# An antibody Fv meets a DUF4160 protein, side chain by side chain

The target is a DUF4160 domain-containing protein from Cytophagales: MFSSFDGIRIYIYPRDHNPPHFHVYYAEYEALIDIRTLEIIAGNLPGKQAKRVQKWAILLQDELLNEFIRLQQP

The starting binder is an antibody Fv: VH: EVQLVESGGGLVQPGRSLRLSCAASGFTFSNSTMHWVRQAPGKGLEWVSGINSLGIPLGYADSVKGRFTISRDNAKNSLYLQMNSLRAEDTALYYCAKATVTPFGISLLREVWGQGTMVTVSS VL: DIQMTQSPSSVSASVGDRVTITCRATQGILNYLAWYQQKPGKAPKLLIYAASSLQSGVPSRFSGSGSGTDFTLTISSLQPEDFATYYCQQDLTIPMTFGGGTKVEIK

Structure prediction before any mutation:
């Protein structure tokens, strides 16, 4: 787990696919968000939680990207 | 047909401001990540800034940070670049570009480009 | 920031020649590299994304290879319409950065 807040859980997995992304879980919802653009690229989130995640992620893009890159290394 | 049309360029003195616009048509603008890319005469390409579908800036090139502001108006299908404190080195053709979202989720930045609008900063 | 170095800066070639252009990143970018073609007076056109994936509508004589820091664009048999300037770009990190360009000219 990369982070957790307000019932939202953020994961970055090893050996994951392109583009650079993180996984978001909230209740029964799951979404994949592109680290570079912060667009939802798969799944969905309620609008409030999507905004909350994007506002959080813009402050941490470098950290998210560094962790994604680290986890794709052998 | 996807179209991007830039406007607002011109000749201005150093220290002045300009606002560039990009009018978009032929796609759902409100779902797209947008970019500004510039090219000084006879030189290479430089990414200036980008903005996501919700109006959150992706960031700015170091050369323009603090002076330029990217924004969008989804109701008007328009992208903007506010350029303050212009310098001679800002002289360039400014392109608007649309990112492409593929079924695989790869964000292919700058698949569709406008024709550019020329900004000349000179005394 | 990640800097991209392209070589050569220019190449003179004949129709039918194999042309190879290289691009090097200052740090690892996995496969997050794109290649663009630009003809005089025109906007750039995307050729290759993800280092080796051919954009729709791009002729199969164009190919890309590489990963990490070293990348190559190859034109297997140069055609008259391929005389242009070619740019690489990393799209892993913000700010996204371009190589300096390679001008391909007819010999």
């Amino acid at each position: 787990m990369f982070s957790s807040f307000d019932g939202i859980r953020i994961y970055i997995y090893p050996r994951d696919h392109n583009p650079p992304h993180f996984h978001v879980y909230y209740a029964e919802y799951e979404a994949l968000i592109d680290i570079r653009t912060l667009e939802i690229i798969a799944g969905n989130l309620p609008g409030k939680q999507a905004k909350r995640v994007q506002k959080w992620a813009i402050l941490l893009q470098d950290e998210l990207l560094n962790e994604f890159i680290r986890l794709q290394q052998p | 047909e996807v179209q991007l049309v830039e406007s607002g360029g011109g000749l201005v003195q150093p220290g002045r401001s300009l606002r560039l616009s990009c009018a978009a048509s032929g796609f759902t603008f409100s779902n797209s990540t947008m970019h500004w890319v510039r090219q000084a005469p006879g030189k290479g390409l430089e990414w200036v800034s980008g903005i996501n579908s919700l109006g959150i800036p992706l960031g700015y090139a170091d050369s323009v940070k603090g002076r330029f502001t990217i924004s969008r108006d989804n109701a008007k299908n328009s992208l903007y670049l506010q350029m303050n404190s212009l310098r001679a080195e800002d002289t360039a053709l400014y392109y608007c570009a649309k990112a492409t979202v593929t079924p695989f989720g790869i964000s292919l930045l700058r698949e569709v480009w406008g024709q550019g609008t020329m900004v000349t900063v000179s005394s | 920031d990640i800097q991209m170095t392209q070589s050569p800066s220019s190449v003179s070639a004949s129709v039918g020649d194999r042309v190879t252009i290289t691009c090097r990143a200052t740090q690892g970018i996995l496969n997050y590299l794109a290649w663009y073609q630009q003809k005089p007076g025109k906007a750039p056109k995307l050729l290759i994304y993800a280092a080796s994936s051919l954009q729709s509508g791009v002729p199969s004589r164009f190919s890309g290879s590489g990963s990490g820091t070293d990348f190559t664009l190859t034109i297997s048999s140069l055609q008259p319409e391929d005389f242009a300037t070619y740019y690489c770009q990393q799209d892993l990190t913000i700010p996204m950065t371009f190589g300096g360009g390679t001008k391909v000219e007819i010999k």

The site centres on two target loops, His17 to Pro20 and Arg36 to Ala42, with helical residues such as Gln54, Ile58, Leu65 and Ile69 alongside. Initially, the binder's CDR-H2 meets Thr37 and Glu39, CDR-L1 meets Asn18, and CDR-L3 meets Arg36.

Binder residues are marked VH or VL, and unmarked residues belong to the target. Numbering is sequential along each chain. Each mutant is compared with the parent sequence, meaning the best design so far. All structures and outcomes here come from computation rather than measurement.

## The heavy-chain loops and CDR-L1

Q: Is binding diminished with glutamine in place of VH Asn31 and asparagine in place of VH Ser107?

A: No, predicted binding is about the same, and the parent sequence stays. Neither residue at VH 31, in CDR-H1, makes a lasting contact. In CDR-H3, the serine only grazes Asp34, Arg36 and Thr37, so little seems lost when asparagine fails to engage them. A hydrogen bond from VL Asn31 to Asn18 also goes.

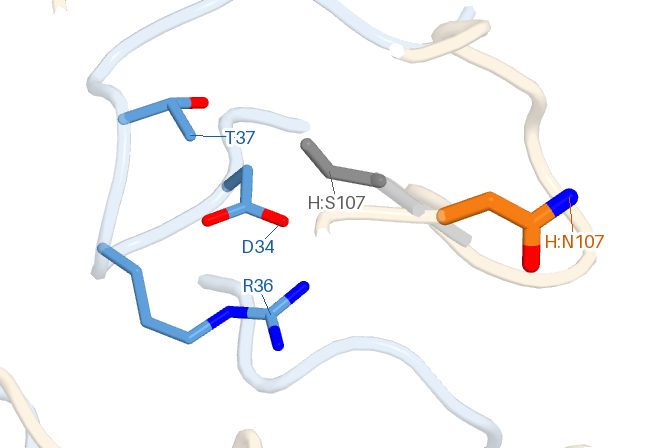
Asparagine (orange) in place of VH Ser107 (gray), with target residues Asp34, Arg36 and Thr37 in blue. Only one of the repeated predictions is pictured each time, with dashes for its possible hydrogen bonds; the discussion ignores those that don't recur across predictions.

Q: If the parent sequence acquires glycine in place of VH Leu54 and tyrosine in place of VL Leu30, which way does binding move?

A: Upward, by prediction, and both changes carry forward. In CDR-L1, leucine only brushes Ile69 and Gln73, while the longer tyrosine packs against the first and hydrogen-bonds to the second. In CDR-H2, glycine gives up leucine's contact with Gln54.

Elsewhere, VH Val101 settles against Glu39 and VH Phe104 against His17, while some contacts with Ile58, Asn18 and Pro19 lapse. The tyrosine is a plausible contributor, but neither change is tested alone.

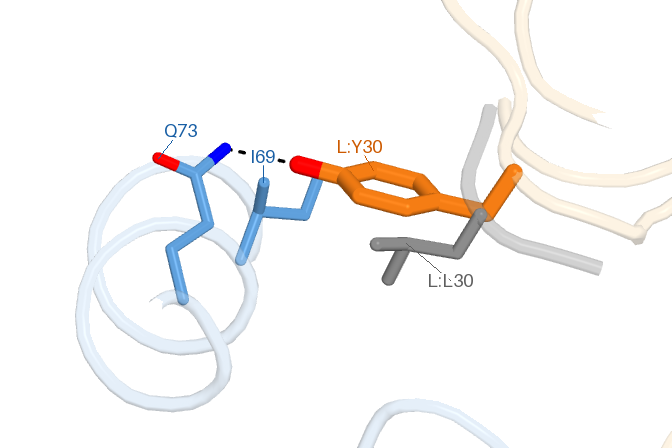
Tyrosine in place of VL Leu30, beside Ile69 and Gln73.

Q: Does histidine in place of VL Tyr32 hurt binding?

A: Yes, predicted binding suffers badly, so the tyrosine stays. This CDR-L1 residue hydrogen-bonds to Asn18 and rests against Asn18 and Pro20. Histidine's smaller ring may be unable to do both jobs, though the mutant cannot be placed reliably enough to check.

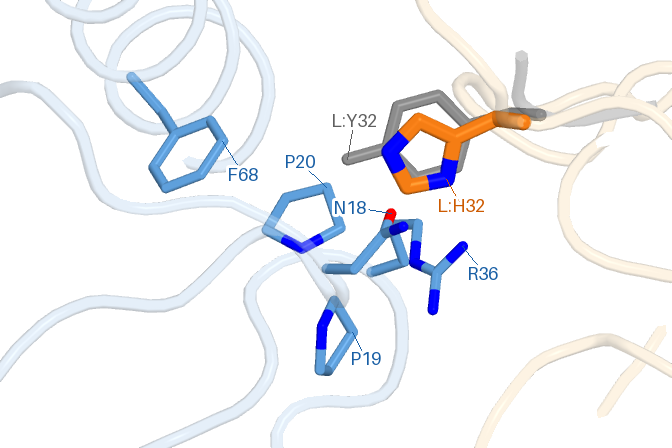
Histidine in place of VL Tyr32, with Asn18, Pro19, Pro20, Arg36 and Phe68.

## Along CDR-H3

Q: With arginine in place of VH Gly105, would the binder hold on more firmly?

A: No, less firmly in the model, and the change is dropped. Glycine skims Asn18 and Pro19, and arginine, for all its length, only skims Asn18. VH Ile56 regains Ile58, but VH Phe104 loses His17, suggesting that the added bulk disturbs the loop.

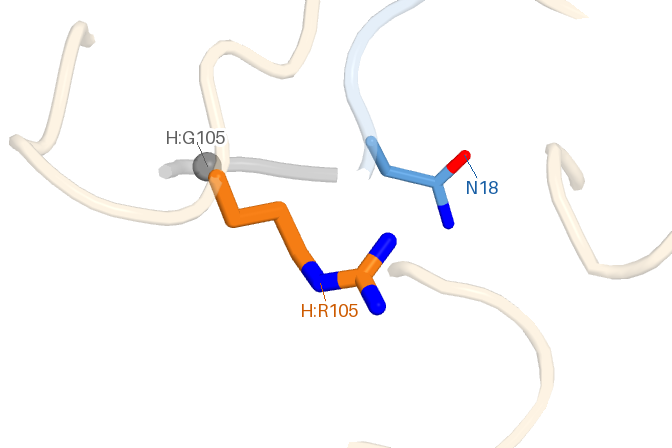
Arginine in place of VH Gly105, near Asn18.

Q: Leucine in place of VH Arg110: good idea or bad idea for binding?

A: Good idea: predicted affinity rises, and this becomes the parent sequence. Neither side chain stays in contact with the target. The VL Leu92 backbone gains a hydrogen bond to Arg36, while VL Tyr30 loses its bond to Gln73. These contacts do not readily explain the gain.

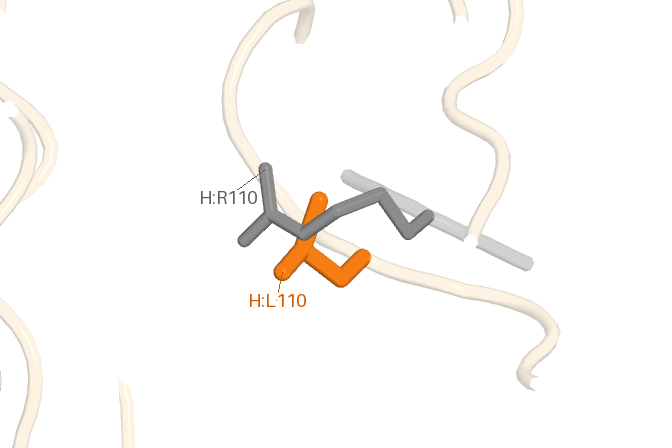
Leucine in place of VH Arg110, with no target residue close enough to draw.

## Around the Arg36 to Ala42 loop

Q: Would you expect tyrosine in place of VH Ser53 to destabilise the complex?

A: Yes, the computed complex is much less stable, so serine stays. This CDR-H2 serine hydrogen-bonds to Glu39 through both backbone and side chain. Tyrosine keeps the backbone bond, leans on Glu39 and bonds to the Ile40 backbone, but loses the side-chain bond to Glu39. VH Val101 also leaves Ile41, while VL Leu92 picks up Ile69. A short hydroxyl placed beside the carboxylate appears to be worth more than the ring's new contacts.

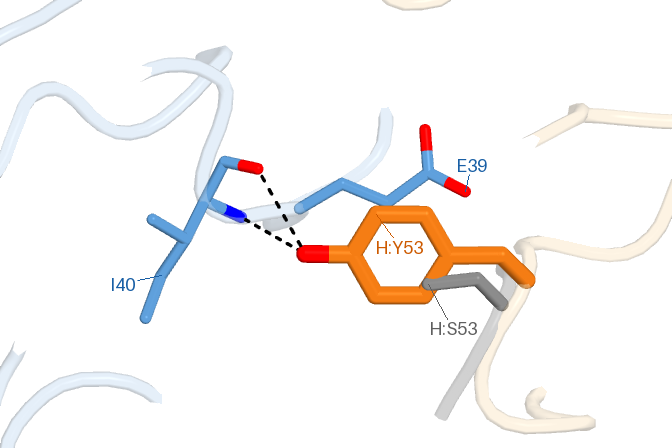
Tyrosine in place of VH Ser53, beside Glu39 and Ile40.

Q: Is binding diminished with isoleucine in place of VH Pro103 and serine in place of VH Leu108?

A: Yes, greatly diminished in the prediction, and neither CDR-H3 change is kept. Isoleucine preserves proline's backbone hydrogen bond to His17 but not its packing against Ala42. Serine trades leucine's packing against Arg36 for a hydrogen bond. Contacts appear at Pro19 and Leu65, while others at Glu39 and Arg36 vanish. Lost loop stiffness, lost nonpolar cover or both could be responsible.

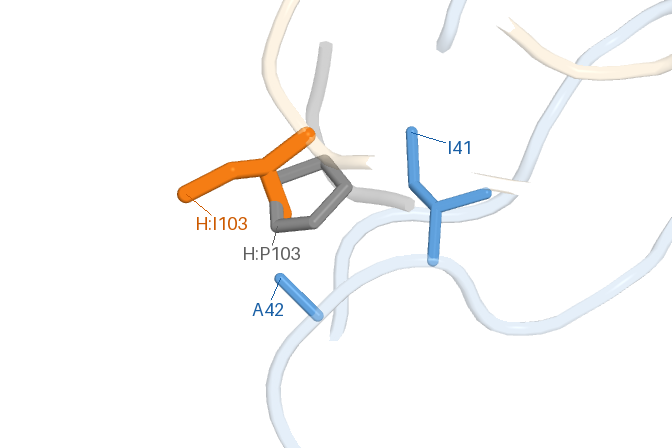
Isoleucine in place of VH Pro103, near Ile41 and Ala42.

Q: Suppose the parent sequence gains valine in place of VL Tyr32 and threonine in place of VL Asp91. Where does binding go?

A: Sharply downward, the model predicts, and both are discarded. In the parent sequence, the tyrosine engages Asn18, Pro20 and Ile69, and the CDR-L3 aspartate bonds to Arg36 through its backbone. The mutant has no dependable bound structure. Valine lacks the ring and hydroxyl, and threonine removes a negative charge near an arginine, so either could matter.

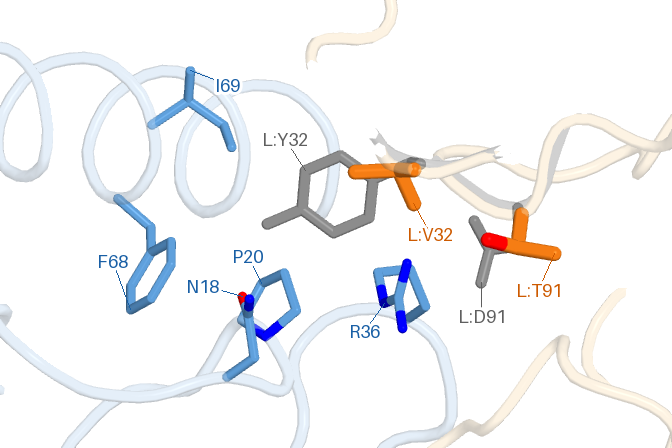
Valine in place of VL Tyr32 and threonine in place of VL Asp91, overlaid on the parent sequence's pose with Asn18, Pro20, Arg36, Phe68 and Ile69.

Q: Does isoleucine in place of VH Leu108, together with threonine in place of VL Asp91, hurt binding?

A: Yes, modelled binding falls steeply, and the parent sequence stands. Threonine keeps the backbone bond to Arg36, but isoleucine only grazes Arg36 and Thr37, where leucine packs against the arginine. CDR-H3 also loses contacts with His17 and Ile41, although VL Tyr30 regains Gln73. Branching nearer the backbone may fit poorly at either position; this pair cannot separate the two.

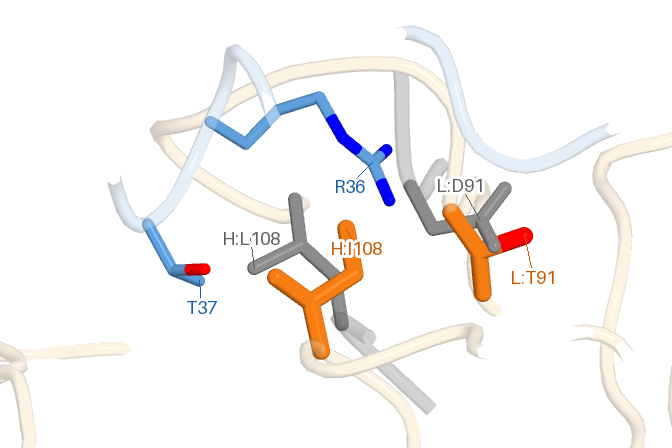
Isoleucine in place of VH Leu108 and threonine in place of VL Asp91, with Arg36 and Thr37.

## The middle of CDR-H3, and CDR-H2

Q: Would valine in place of VH Gly105 give a firmer hold?

A: No, the predicted hold is weaker, and glycine remains. Valine adds only a faint touch on Asn18 to glycine's on Pro19. Meanwhile, VH Val101 loses Glu39 and Ile41, and VH Pro103 loses its bond to His17. With both arginine and valine faring worse, the loop probably needs glycine's small size or backbone freedom.

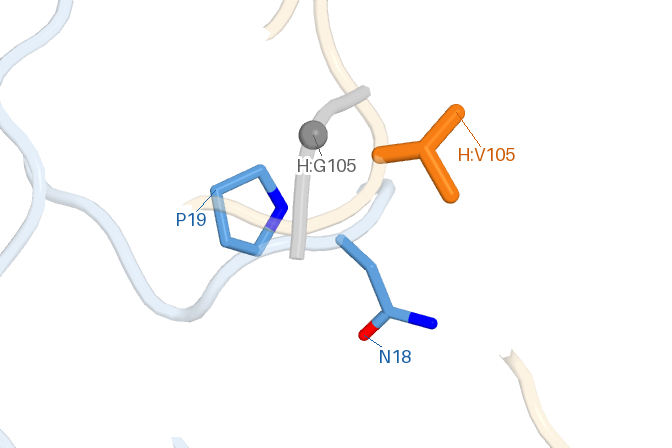
Valine in place of VH Gly105, near Asn18 and Pro19.

Q: Phenylalanine in place of VH Gly54, plus proline in place of VH Ile106: good or bad for binding?

A: Very good: computed affinity rises substantially, and both join the parent sequence. Where glycine makes no lasting contact, phenylalanine lays its broad nonpolar ring against Ile40 and Gln54.

Neither residue at VH 106 engages the target, but on either side VH Gly105 gains a backbone-to-backbone hydrogen bond with Asn18 and VH Ser107 packs against Pro19. The ring may fill vacant space while proline shapes CDR-H3, though their shares of the gain are unknown.

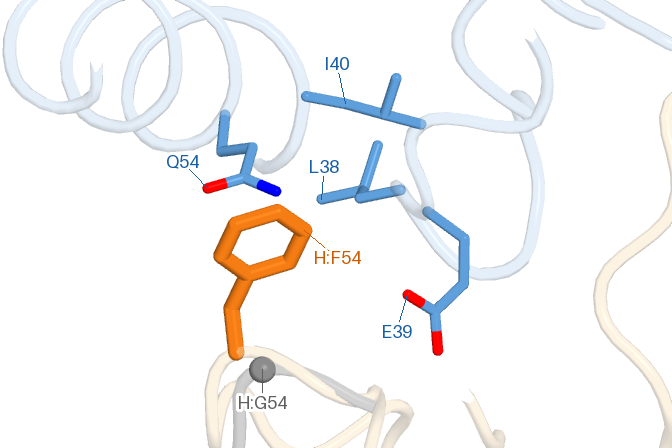
Phenylalanine in place of VH Gly54, with Leu38, Glu39, Ile40 and Gln54.

Q: Should tyrosine in place of VH Phe104 destabilise the complex?

A: No, predicted stability stays about level, and the parent sequence keeps phenylalanine. Both rings lie against His17, and the extra hydroxyl finds no steady partner on the target.

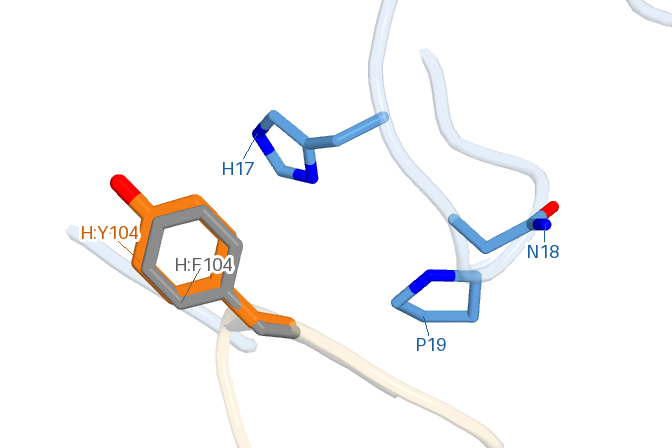
Tyrosine in place of VH Phe104, beside His17, Asn18 and Pro19.

Q: Is binding diminished with leucine in place of VH Phe104 and alanine in place of VH Ser107?

A: Yes, predicted binding is far weaker, and neither is retained. Leucine loses the ring's contact with His17. The serine by now packs against Pro19 and hydrogen-bonds to Asp34 and Arg36, whereas alanine, lacking a hydroxyl, merely brushes Arg36 and Thr37. Backbone bonds to Asn18 and Arg36 and packing at Ile41 also go, despite CDR-H2 gains at Gln54 and Ile58. Both changes remove direct contacts, so both may contribute.

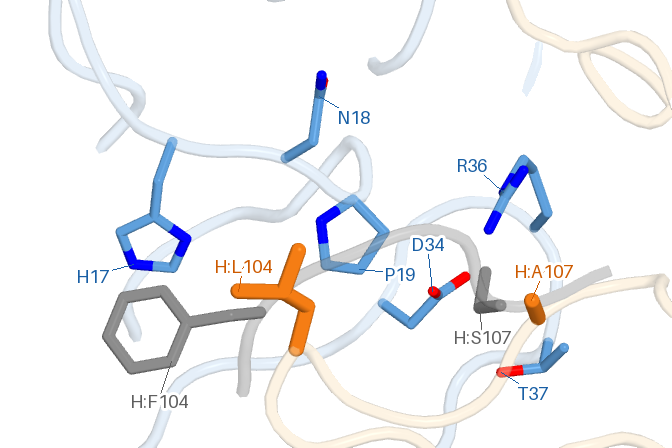
Leucine in place of VH Phe104 and alanine in place of VH Ser107, with His17, Asn18, Pro19, Asp34, Arg36 and Thr37.

## The light-chain side

Q: If phenylalanine stands in place of VL Tyr32, which way does binding move?

A: Downward in the prediction, so tyrosine stays. Phenylalanine still meets Pro20, but loses the hydrogen bond to Asn18 and the packing against Asn18 and Ile69. VH Gly105 lets go of Asn18 too. Only the hydroxyl is removed, which suggests that it helps seat this region. Histidine's earlier result implies that a shorter polar ring is no substitute.

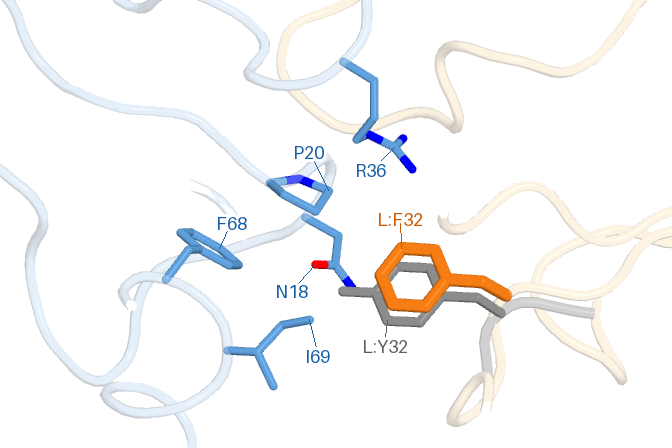
Phenylalanine in place of VL Tyr32, with Asn18, Pro20, Arg36, Phe68 and Ile69.

Q: Does aspartate in place of VL Leu92 hurt binding?

A: Yes, it is predicted to hurt severely, and leucine is kept. This CDR-L3 leucine bonds to Arg36 through its backbone, and in the starting design it rests against Leu65 and Ile69. A charge may be unwelcome beside those nonpolar residues, but the mutant's placement is too uncertain to show its contacts.

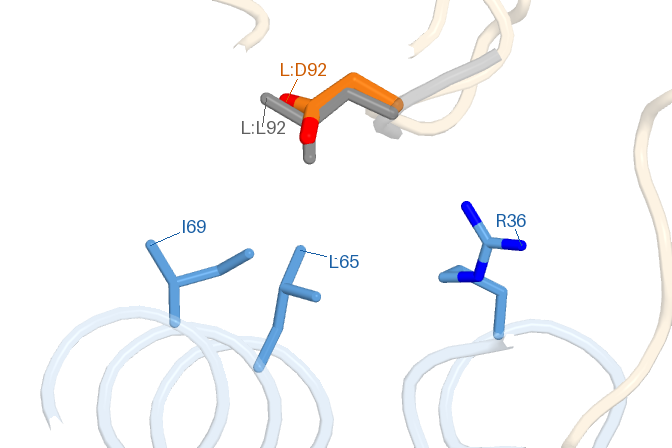
Aspartate in place of VL Leu92, overlaid on the parent sequence's pose with Arg36, Leu65 and Ile69.

## The whole interface

The best design overall is: VH: EVQLVESGGGLVQPGRSLRLSCAASGFTFSNSTMHWVRQAPGKGLEWVSGINSFGIPLGYADSVKGRFTISRDNAKNSLYLQMNSLRAEDTALYYCAKATVTPFGPSLLLEVWGQGTMVTVSS VL: DIQMTQSPSSVSASVGDRVTITCRATQGIYNYLAWYQQKPGKAPKLLIYAASSLQSGVPSRFSGSGSGTDFTLTISSLQPEDFATYYCQQDLTIPMTFGGGTKVEIK

It carries VH Phe54, VH Pro106, VH Leu110 and VL Tyr30. Its interface is confidently modelled, and its predicted binding is far better than the starting design's.

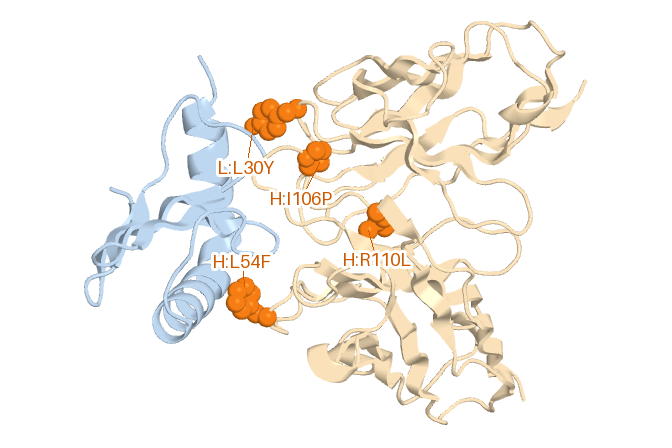
The final complex, with the target pale blue, the binder pale orange and side chains that differ from the start as orange spheres.

Along the target's His17 to Pro20 loop, the predictions favor tyrosine at VL 32, glycine at VH 105 and an aromatic ring at VH 104. At Glu39 they favor a small hydrogen-bonding side chain, VH Ser53, supported by VH Thr33 and VH Asn52. Near Arg36 and the Leu65 and Ile69 patch, they favor leucine over aspartate at VL 92. Leucine also beats arginine at VH 110, for unclear reasons.

Paired changes give more tentative support to rings at VH 54 and VL 30, facing Ile40 and Ile69 respectively, and to prolines at VH 103 and VH 106. The same holds for VH Ser107, VH Leu108 and VL Asp91 around Arg36.

The clearest things to avoid, by these predictions, are added bulk at VH 53 or VH 105, a negative charge at VL 92, and trimming the tyrosine at VL 32.